# Side-chain substitutions in a minibinder against toxin HicA

The target was toxin HicA from Nostocales.

Target sequence (possibly one domain of the protein): MSQPDPILAKILAGTSDTAIPFAQLWQLLNRLGFDEQIRGGNYIFTKKDIPEILNLQHKKGKAKAYQVKLVRAAILKYQIGIKNESSL

Starting binder: QQKQSKKGQLAYIFYLILTIIYKEEIKKNKLKKKTKEKIKETIENQYEQILEQIKEDEDEDEETLKKEIKSAIEAFKIYLKKKIKEAKKKKKKQ

A model of the two together, with the target as the first chain:
Amino acid sequence: MSQPDPILAKILAGTSDTAIPFAQLWQLLNRLGFDEQIRGGNYIFTKKDIPEILNLQHKKGKAKAYQVKLVRAAILKYQIGIKNESSL
Amino acid sequence: QQKQSKKGQLAYIFYLILTIIYKEEIKKNKLKKKTKEKIKETIENQYEQILEQIKEDEDEDEETLKKEIKSAIEAFKIYLKKKIKEAKKKKKKQ
Repeated sequence: MSQPDPILAKILAGTSDTAIPFAQLWQLLNRLGFDEQIRGGNYIFTKKDIPEILNLQHKKGKAKAYQVKLVRAAILKYQIGIKNESSL
Repeated sequence: QQKQSKKGQLAYIFYLILTIIYKEEIKKNKLKKKTKEKIKETIENQYEQILEQIKEDEDEDEETLKKEIKSAIEAFKIYLKKKIKEAKKKKKKQ
């Protein structure tokens, strides 16, 4: 049973940026292989060979819309979690 | 307009702080040119992220922006420590 990542799909669609629960964004970044460090309410995500540092803070349990946009841009620019084809 | 100028000044001060931190670390650590270039690219990216935050969140007050800039400085310090550790590990692999 294959399970698509519904939060990844929601973020890539770009239709719900003001409605992403922070916990779901946090969990997605972990599933995508980002290294996480928590410092004083800040969730700092880095990934090898990616120059972006994603410093995320939640606001009443929700991700900020511009942070969702930054995450989407990084996913698309570096094709994180999208490149699963070994042929072609 | 003066609000925009003050937020822009904060973003530029952030950029200068990252640059100072970077320069102090490269004095202490011998890093390859390619590694130094990657760190500079990260500084530019972090500056651009703050500029984008200012643009996209027009209602954010100055104090909230300062708090988030302090957080971004700490994030860069963590990143830089990690990059230096990776560079030392690469030397060991000879």

All structures and binding outcomes here were predicted from models, not measured.

## 1. Q46→L

The first variant carried Q46→L, and predicted binding was weaker. In the parent (the best design so far, here the starting binder), Q46 on helix 2 rested against the target's I53 and hydrogen-bonded to its backbone. Leucine can pack but has no polar group for that bond, which may have mattered in this parent. The model could not place the variant reliably, so the cause remained uncertain.

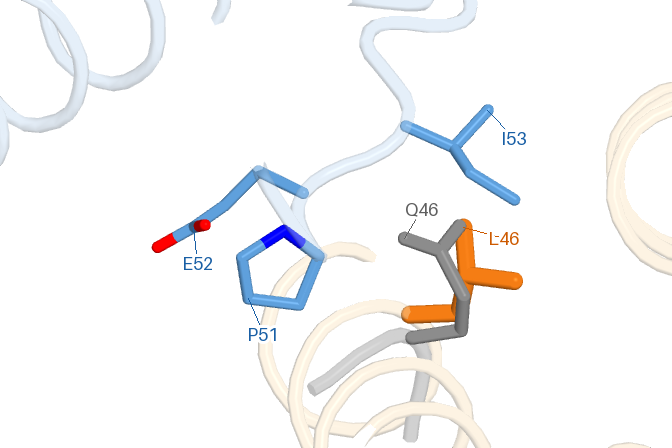
Q46→L near target P51, E52 and I53, with the old side chain in gray, the new one in orange and target residues in blue. In every panel, a dashed line is a polar contact in that particular model; the description keeps to bonds found in a majority of the models.

## 2. Q53→G

With Q53→G, computed binding stayed about the same, and the parent was kept. The binder's Q53, farther along helix 2, had packed against target Y66 and formed a hydrogen bond with it. Glycine only grazed the tyrosine. Losing the whole side chain made little difference, suggesting that this contact contributed little.

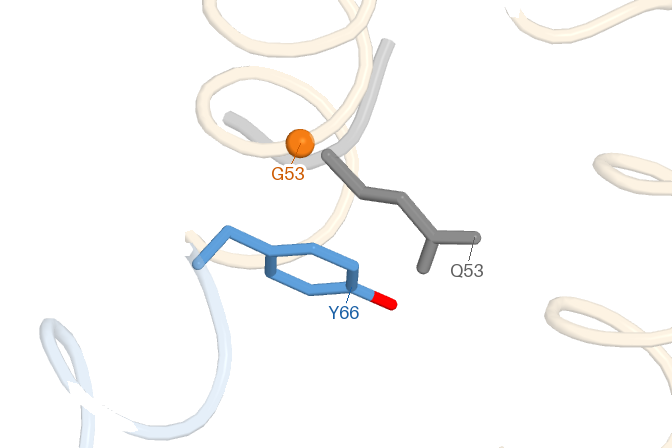
Q53→G beside target Y66.

## 3. E56→K

Predicted affinity decreased with E56→K, which was dropped. The binder's glutamate, on helix 2, had formed a salt bridge with target K69. No dependable pose emerged for the variant, but the substitution would bring like charges together, so repulsion from K69 was a plausible cause.

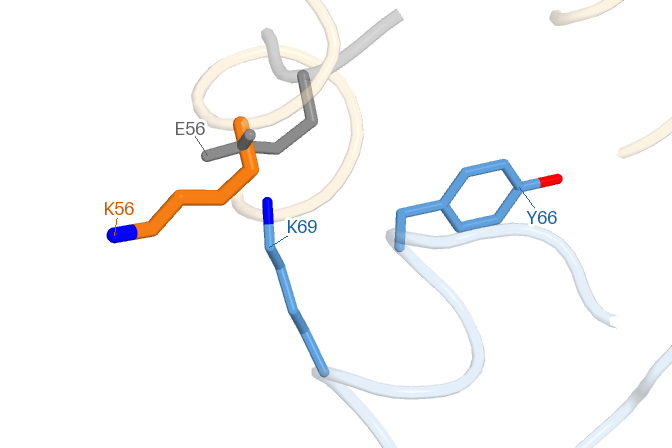
E56→K with target Y66 and K69.

## 4. T42→M

T42→M made the design less likely to bind, by the model, and the parent stayed. Binder T42 on helix 2 lay against target P51 and I53 and hydrogen-bonded to the P51 backbone. Threonine is short and branched, and the longer methionine may have fitted that space poorly. With the variant's placement uncertain, the contacts could not confirm this.

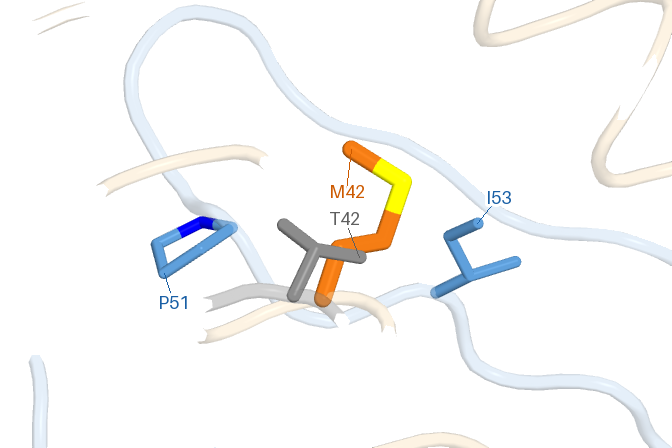
T42→M beside target P51 and I53.

## 5. K38→F

The modelled interaction got stronger with K38→F, and this variant became the parent. The binder's lysine, on helix 2, had made a salt bridge with target D49. Phenylalanine instead lay across D49, I50 and P51 of the same target loop.

An exposed salt bridge competes with water and often gains little. Covering the loop's nonpolar isoleucine and proline with an aromatic ring was probably worth more.

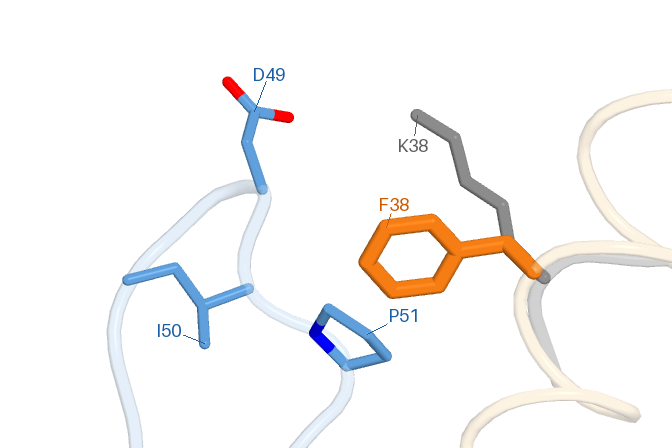
K38→F at the target loop of D49, I50 and P51.

## 6. E60→D

E60→D left predicted binding essentially unchanged and was not carried forward. E60, in a binder loop, had formed a salt bridge with target K64. Aspartate, one carbon shorter, made no lasting contact with the target. A charge pair between two loops may have been too mobile to add much.

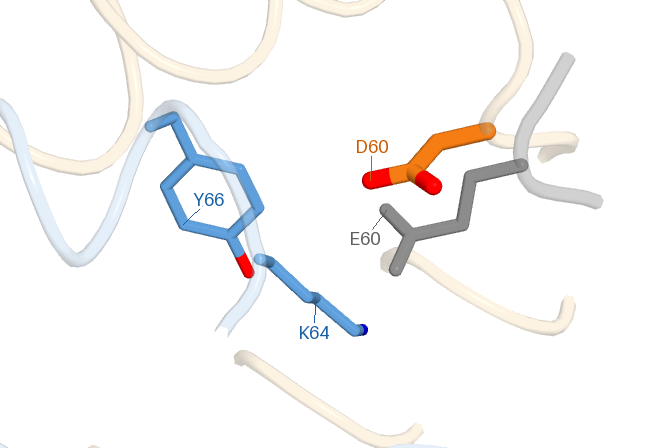
E60→D near target K64 and Y66.

## 7. E41→R

For E41→R, predicted affinity held roughly level, so the parent remained. On helix 2, the binder's glutamate had packed against target P51 and paired with target K77. Arginine lost the salt bridge but kept the proline contact. Both side chains have a nonpolar stem, which may have mattered more here than the charge at the tip.

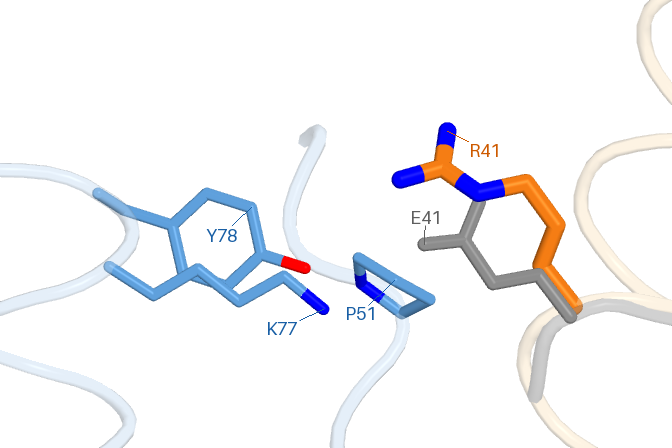
E41→R with target P51, K77 and Y78.

## 8. E68→N

Computed binding went up sharply with E68→N, giving a new parent. The binder's E68, on helix 3, had packed against target Q57 and formed a salt bridge with target K64. Asparagine kept only the Q57 contact.

Other contacts shifted too. Binder D57 took over the pairing with K64, binder E52 settled against target Y66, and binder F76 met target I53. Meanwhile, binder E56 lost its salt bridge with target K69, and binder S71 lost its hydrogen bond to target N42. A shorter, neutral side chain may have let the helices seat better, although the local contacts alone did not explain so large a gain.

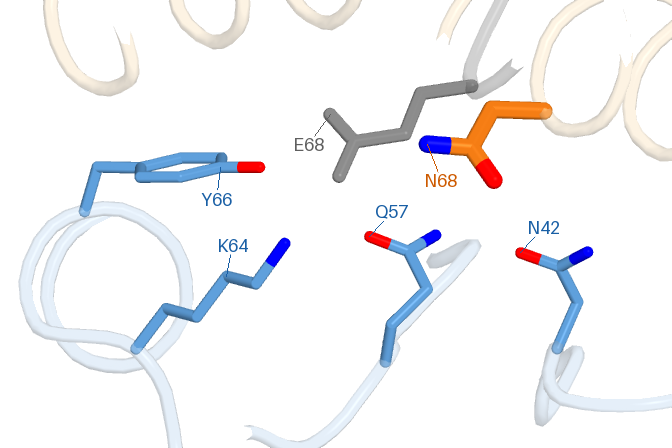
E68→N among target N42, Q57, K64 and Y66.

## 9. E52→V + S71→I + A72→S + Y79→F

This variant combined E52→V + S71→I + A72→S + Y79→F, and predicted binding was stronger. All four were carried forward.

On helix 2, binder E52 had touched target Y66, while valine reached both Y66 and L70, a nonpolar pairing. On helix 3, binder S71 had touched target N42 and hydrogen-bonded to target N55. Isoleucine gave up that bond and spread across R39, N42 and I44 on the target's strands. Next door, S72 supplied a hydrogen bond to N55, which alanine had hardly reached. Binder F79 kept the tyrosine's packing on target T46 and I53 but lost its hydrogen bonds to the backbone of target K47 and I50.

Among the shifts elsewhere, binder N45 gained hydrogen bonds to target Y78 and the P51 backbone, while binder T42 lost its bond to that backbone. Better nonpolar coverage was a reasonable explanation for the gain, but no single substitution could be credited.

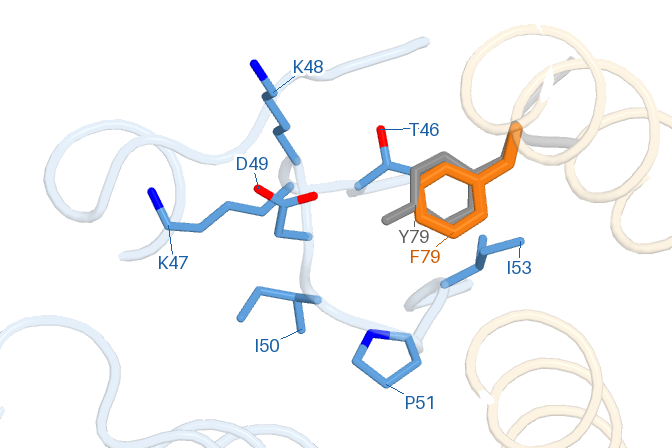
Y79→F beside target T46, the K47–P51 loop and I53.

## 10. T42→V + Q46→L + S72→K + I78→S

Together, T42→V + Q46→L + S72→K + I78→S produced no real change in the modelled interaction, and none was kept.

Binder V42, close to threonine in shape, still packed on target P51 and I53. Binder L46 touched I53 without the backbone hydrogen bond. Binder K72 preserved the hydrogen bond to target N55 and added packing there, while binder position 78 only skimmed target Q37 and R39 with either side chain.

Q46→L had lowered predicted binding on its own in the first variant. Here the newer parent may have tolerated it, or the accompanying substitutions may have offset it.

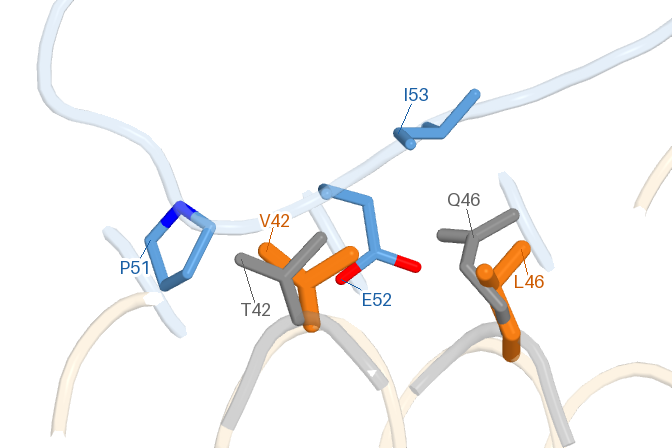
T42→V + Q46→L near target P51, E52 and I53.

## 11. E56→G

Predicted affinity increased with E56→G, and the variant replaced the parent. By this stage the binder's E56 had no salt bridge with target K69 and simply rested on target Y66. Glycine scarcely touched Y66, while binder Q49 gained a hydrogen bond to target E52.

Removing the side chain, or loosening the end of helix 2, may have let neighboring residues fit better. The result also suggested that the earlier E56→K had suffered from adding a long, positive side chain more than from losing the glutamate.

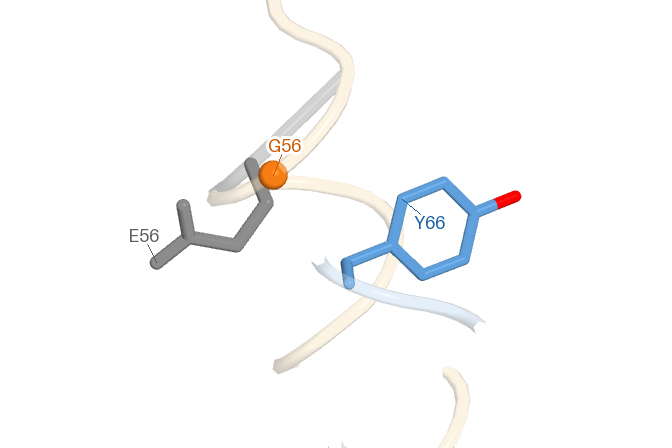
E56→G beside target Y66.

## 12. I71→G

Computed binding went down with I71→G, so isoleucine stayed. It had covered target R39, N42 and I44, whereas glycine only brushed N42 and N55. Binder A75 and I78 picked up packing on target I44 and R39, respectively, but binder V52 lost its contact with target Y66.

The branched side chain appeared to fill useful space against the target's strands. Glycine also tends to destabilize the middle of a helix, which may have added to the cost.

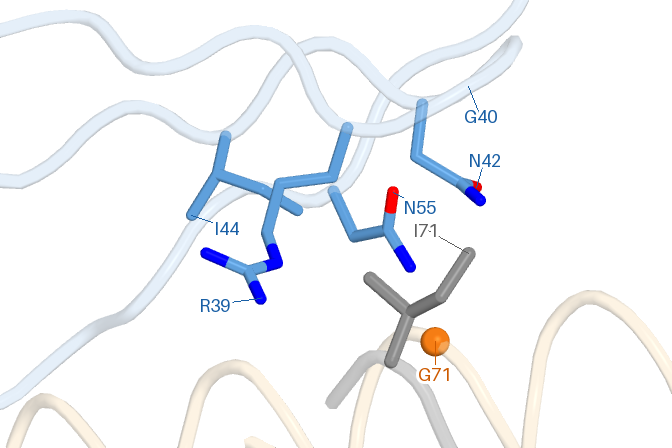
I71→G facing target R39, G40, N42, I44 and N55.

## 13. F79→Y

Restoring the original residue with F79→Y left the design about as likely to bind, by the model, and the parent kept phenylalanine. Both rings packed against target T46 and I53. Tyrosine also regained its hydrogen bonds to the backbone of target K47 and I50. Those bonds may only have repaid the cost of taking the hydroxyl out of water, leaving the ring as the useful part.

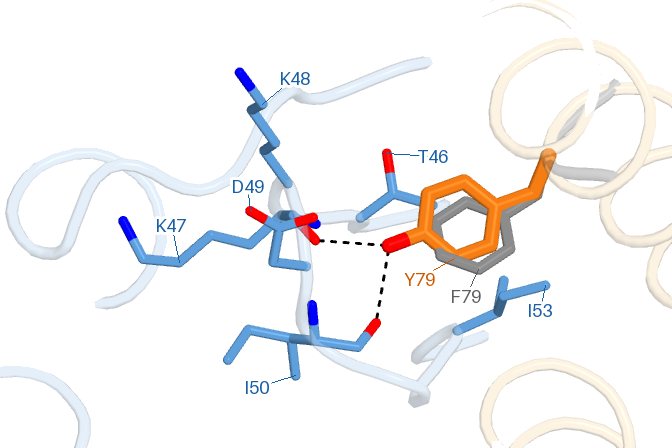
F79→Y with target T46, K47, K48, D49, I50 and I53.

## 14. Q46→K

The modelled interaction got weaker with Q46→K, which was discarded. Like glutamine, the binder's lysine packed on target I53 and hydrogen-bonded to its backbone, so those contacts did not explain the decline.

Elsewhere, despite some new contacts, binder Q49 lost its hydrogen bond to the target's N55 backbone, binder N68 lost its bond to target N42, and binder V52 left target Y66. A longer, charged side chain beside the nonpolar I53 may have disturbed the wider fit.

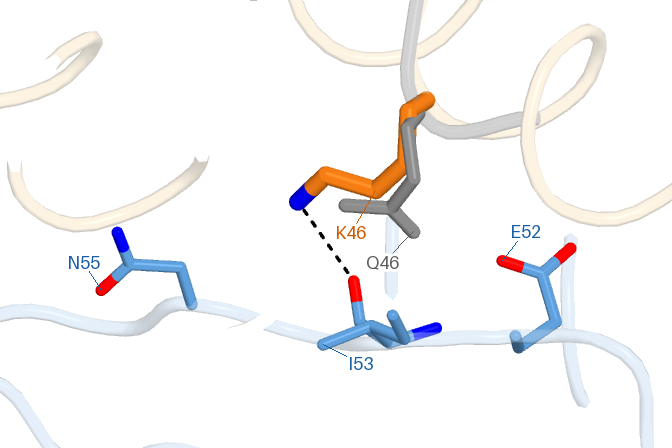
Q46→K near target E52, I53 and N55.

## 15. Q46→D + N68→H + S72→Y + F79→Y

Predicted binding was much weaker for Q46→D + N68→H + S72→Y + F79→Y, and the parent stood. The model found no reliable arrangement for the complex.

In the parent, binder Q46 had hydrogen-bonded to the target's I53 backbone, N68 to target N42 and N55, and S72 to N55. Aspartate introduced a short, charged group, while histidine and tyrosine put rings where small polar residues had been. Any of these could have upset the fit. F79→Y, which had made little difference alone, was the least likely cause.

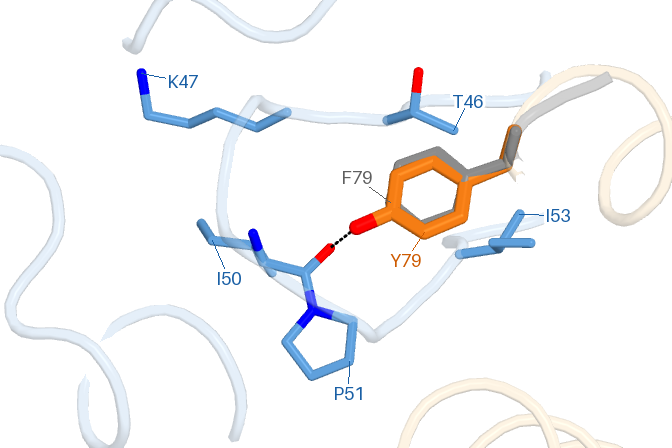
F79→Y near target T46, K47, I50, P51 and I53.

## 16. Q49→W + Q53→L + N68→L + F79→S

With Q49→W + Q53→L + N68→L + F79→S, predicted affinity decreased steeply, and none of the substitutions was retained.

Binder Q49, on helix 2, had hydrogen-bonded to target E52 and the backbone of I53 and N55. Tryptophan kept only its packing on target L70. Binder L68 lost the asparagine's bonds to target N42 and N55 and made only glancing contact. Binder S79 still touched I53 but no longer reached target T46, while binder L53 packed on target Y66 as glutamine had.

Losing polar anchors on both helices along with an aromatic ring probably accounted for the drop, although their shares could not be separated.

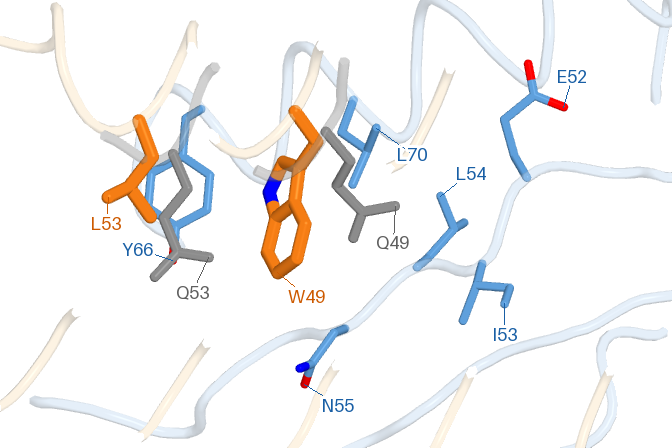
Q49→W + Q53→L with target E52, I53, L54, N55, Y66 and L70.

## The resulting design

The best design was variant 11, which differed from the start by K38→F + E52→V + E56→G + E68→N + S71→I + A72→S + Y79→F. Its predicted binding was far stronger than that of the starting binder, and its interface was modelled with confidence.

Final binder: QQKQSKKGQLAYIFYLILTIIYKEEIKKNKLKKKTKEFIKETIENQYEQILVQIKGDEDEDEETLKKNIKISIEAFKIFLKKKIKEAKKKKKKQ

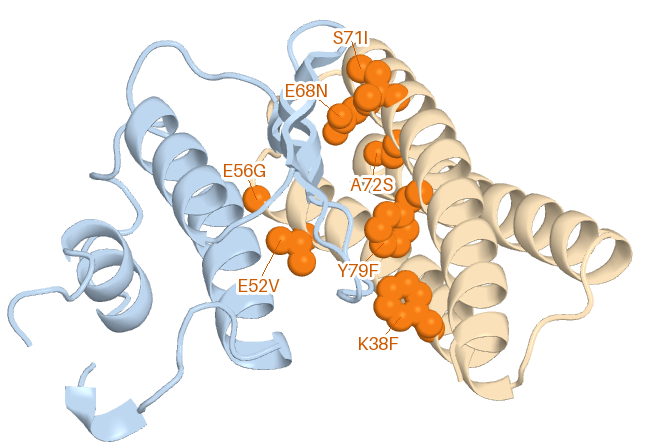
The final complex, with the target in pale blue, the binder in pale orange and the side chains that differ from the start as orange spheres.

## What HicA wants from a binder

The predictions favored nonpolar packing around a neutral, polar center. The best-supported packing residues were binder F38 over the target's D49–P51 loop and binder I71 against target R39, N42 and I44. Either phenylalanine or tyrosine served at binder position 79, against target T46 and I53. Binder V52 suited target Y66 and L70, though it was never tested alone.

At the center, the models favored binder Q46 at the target's I53 backbone and binder N68 beside target N42 and N55, with E68→N giving the largest predicted gain. Binder Q49 and S72 extended the hydrogen bonding along that strand, but were only varied in combinations. A compact side chain at binder position 42 and glycine at 56 completed the preferred set.

The salt bridges from binder positions 38, 41, 60 and 68 were dispensable in the models. The predictions argued against methionine at binder position 42, lysine at 46 or 56, glycine at 71, and replacing several of the central polar residues at once with bulky or nonpolar ones.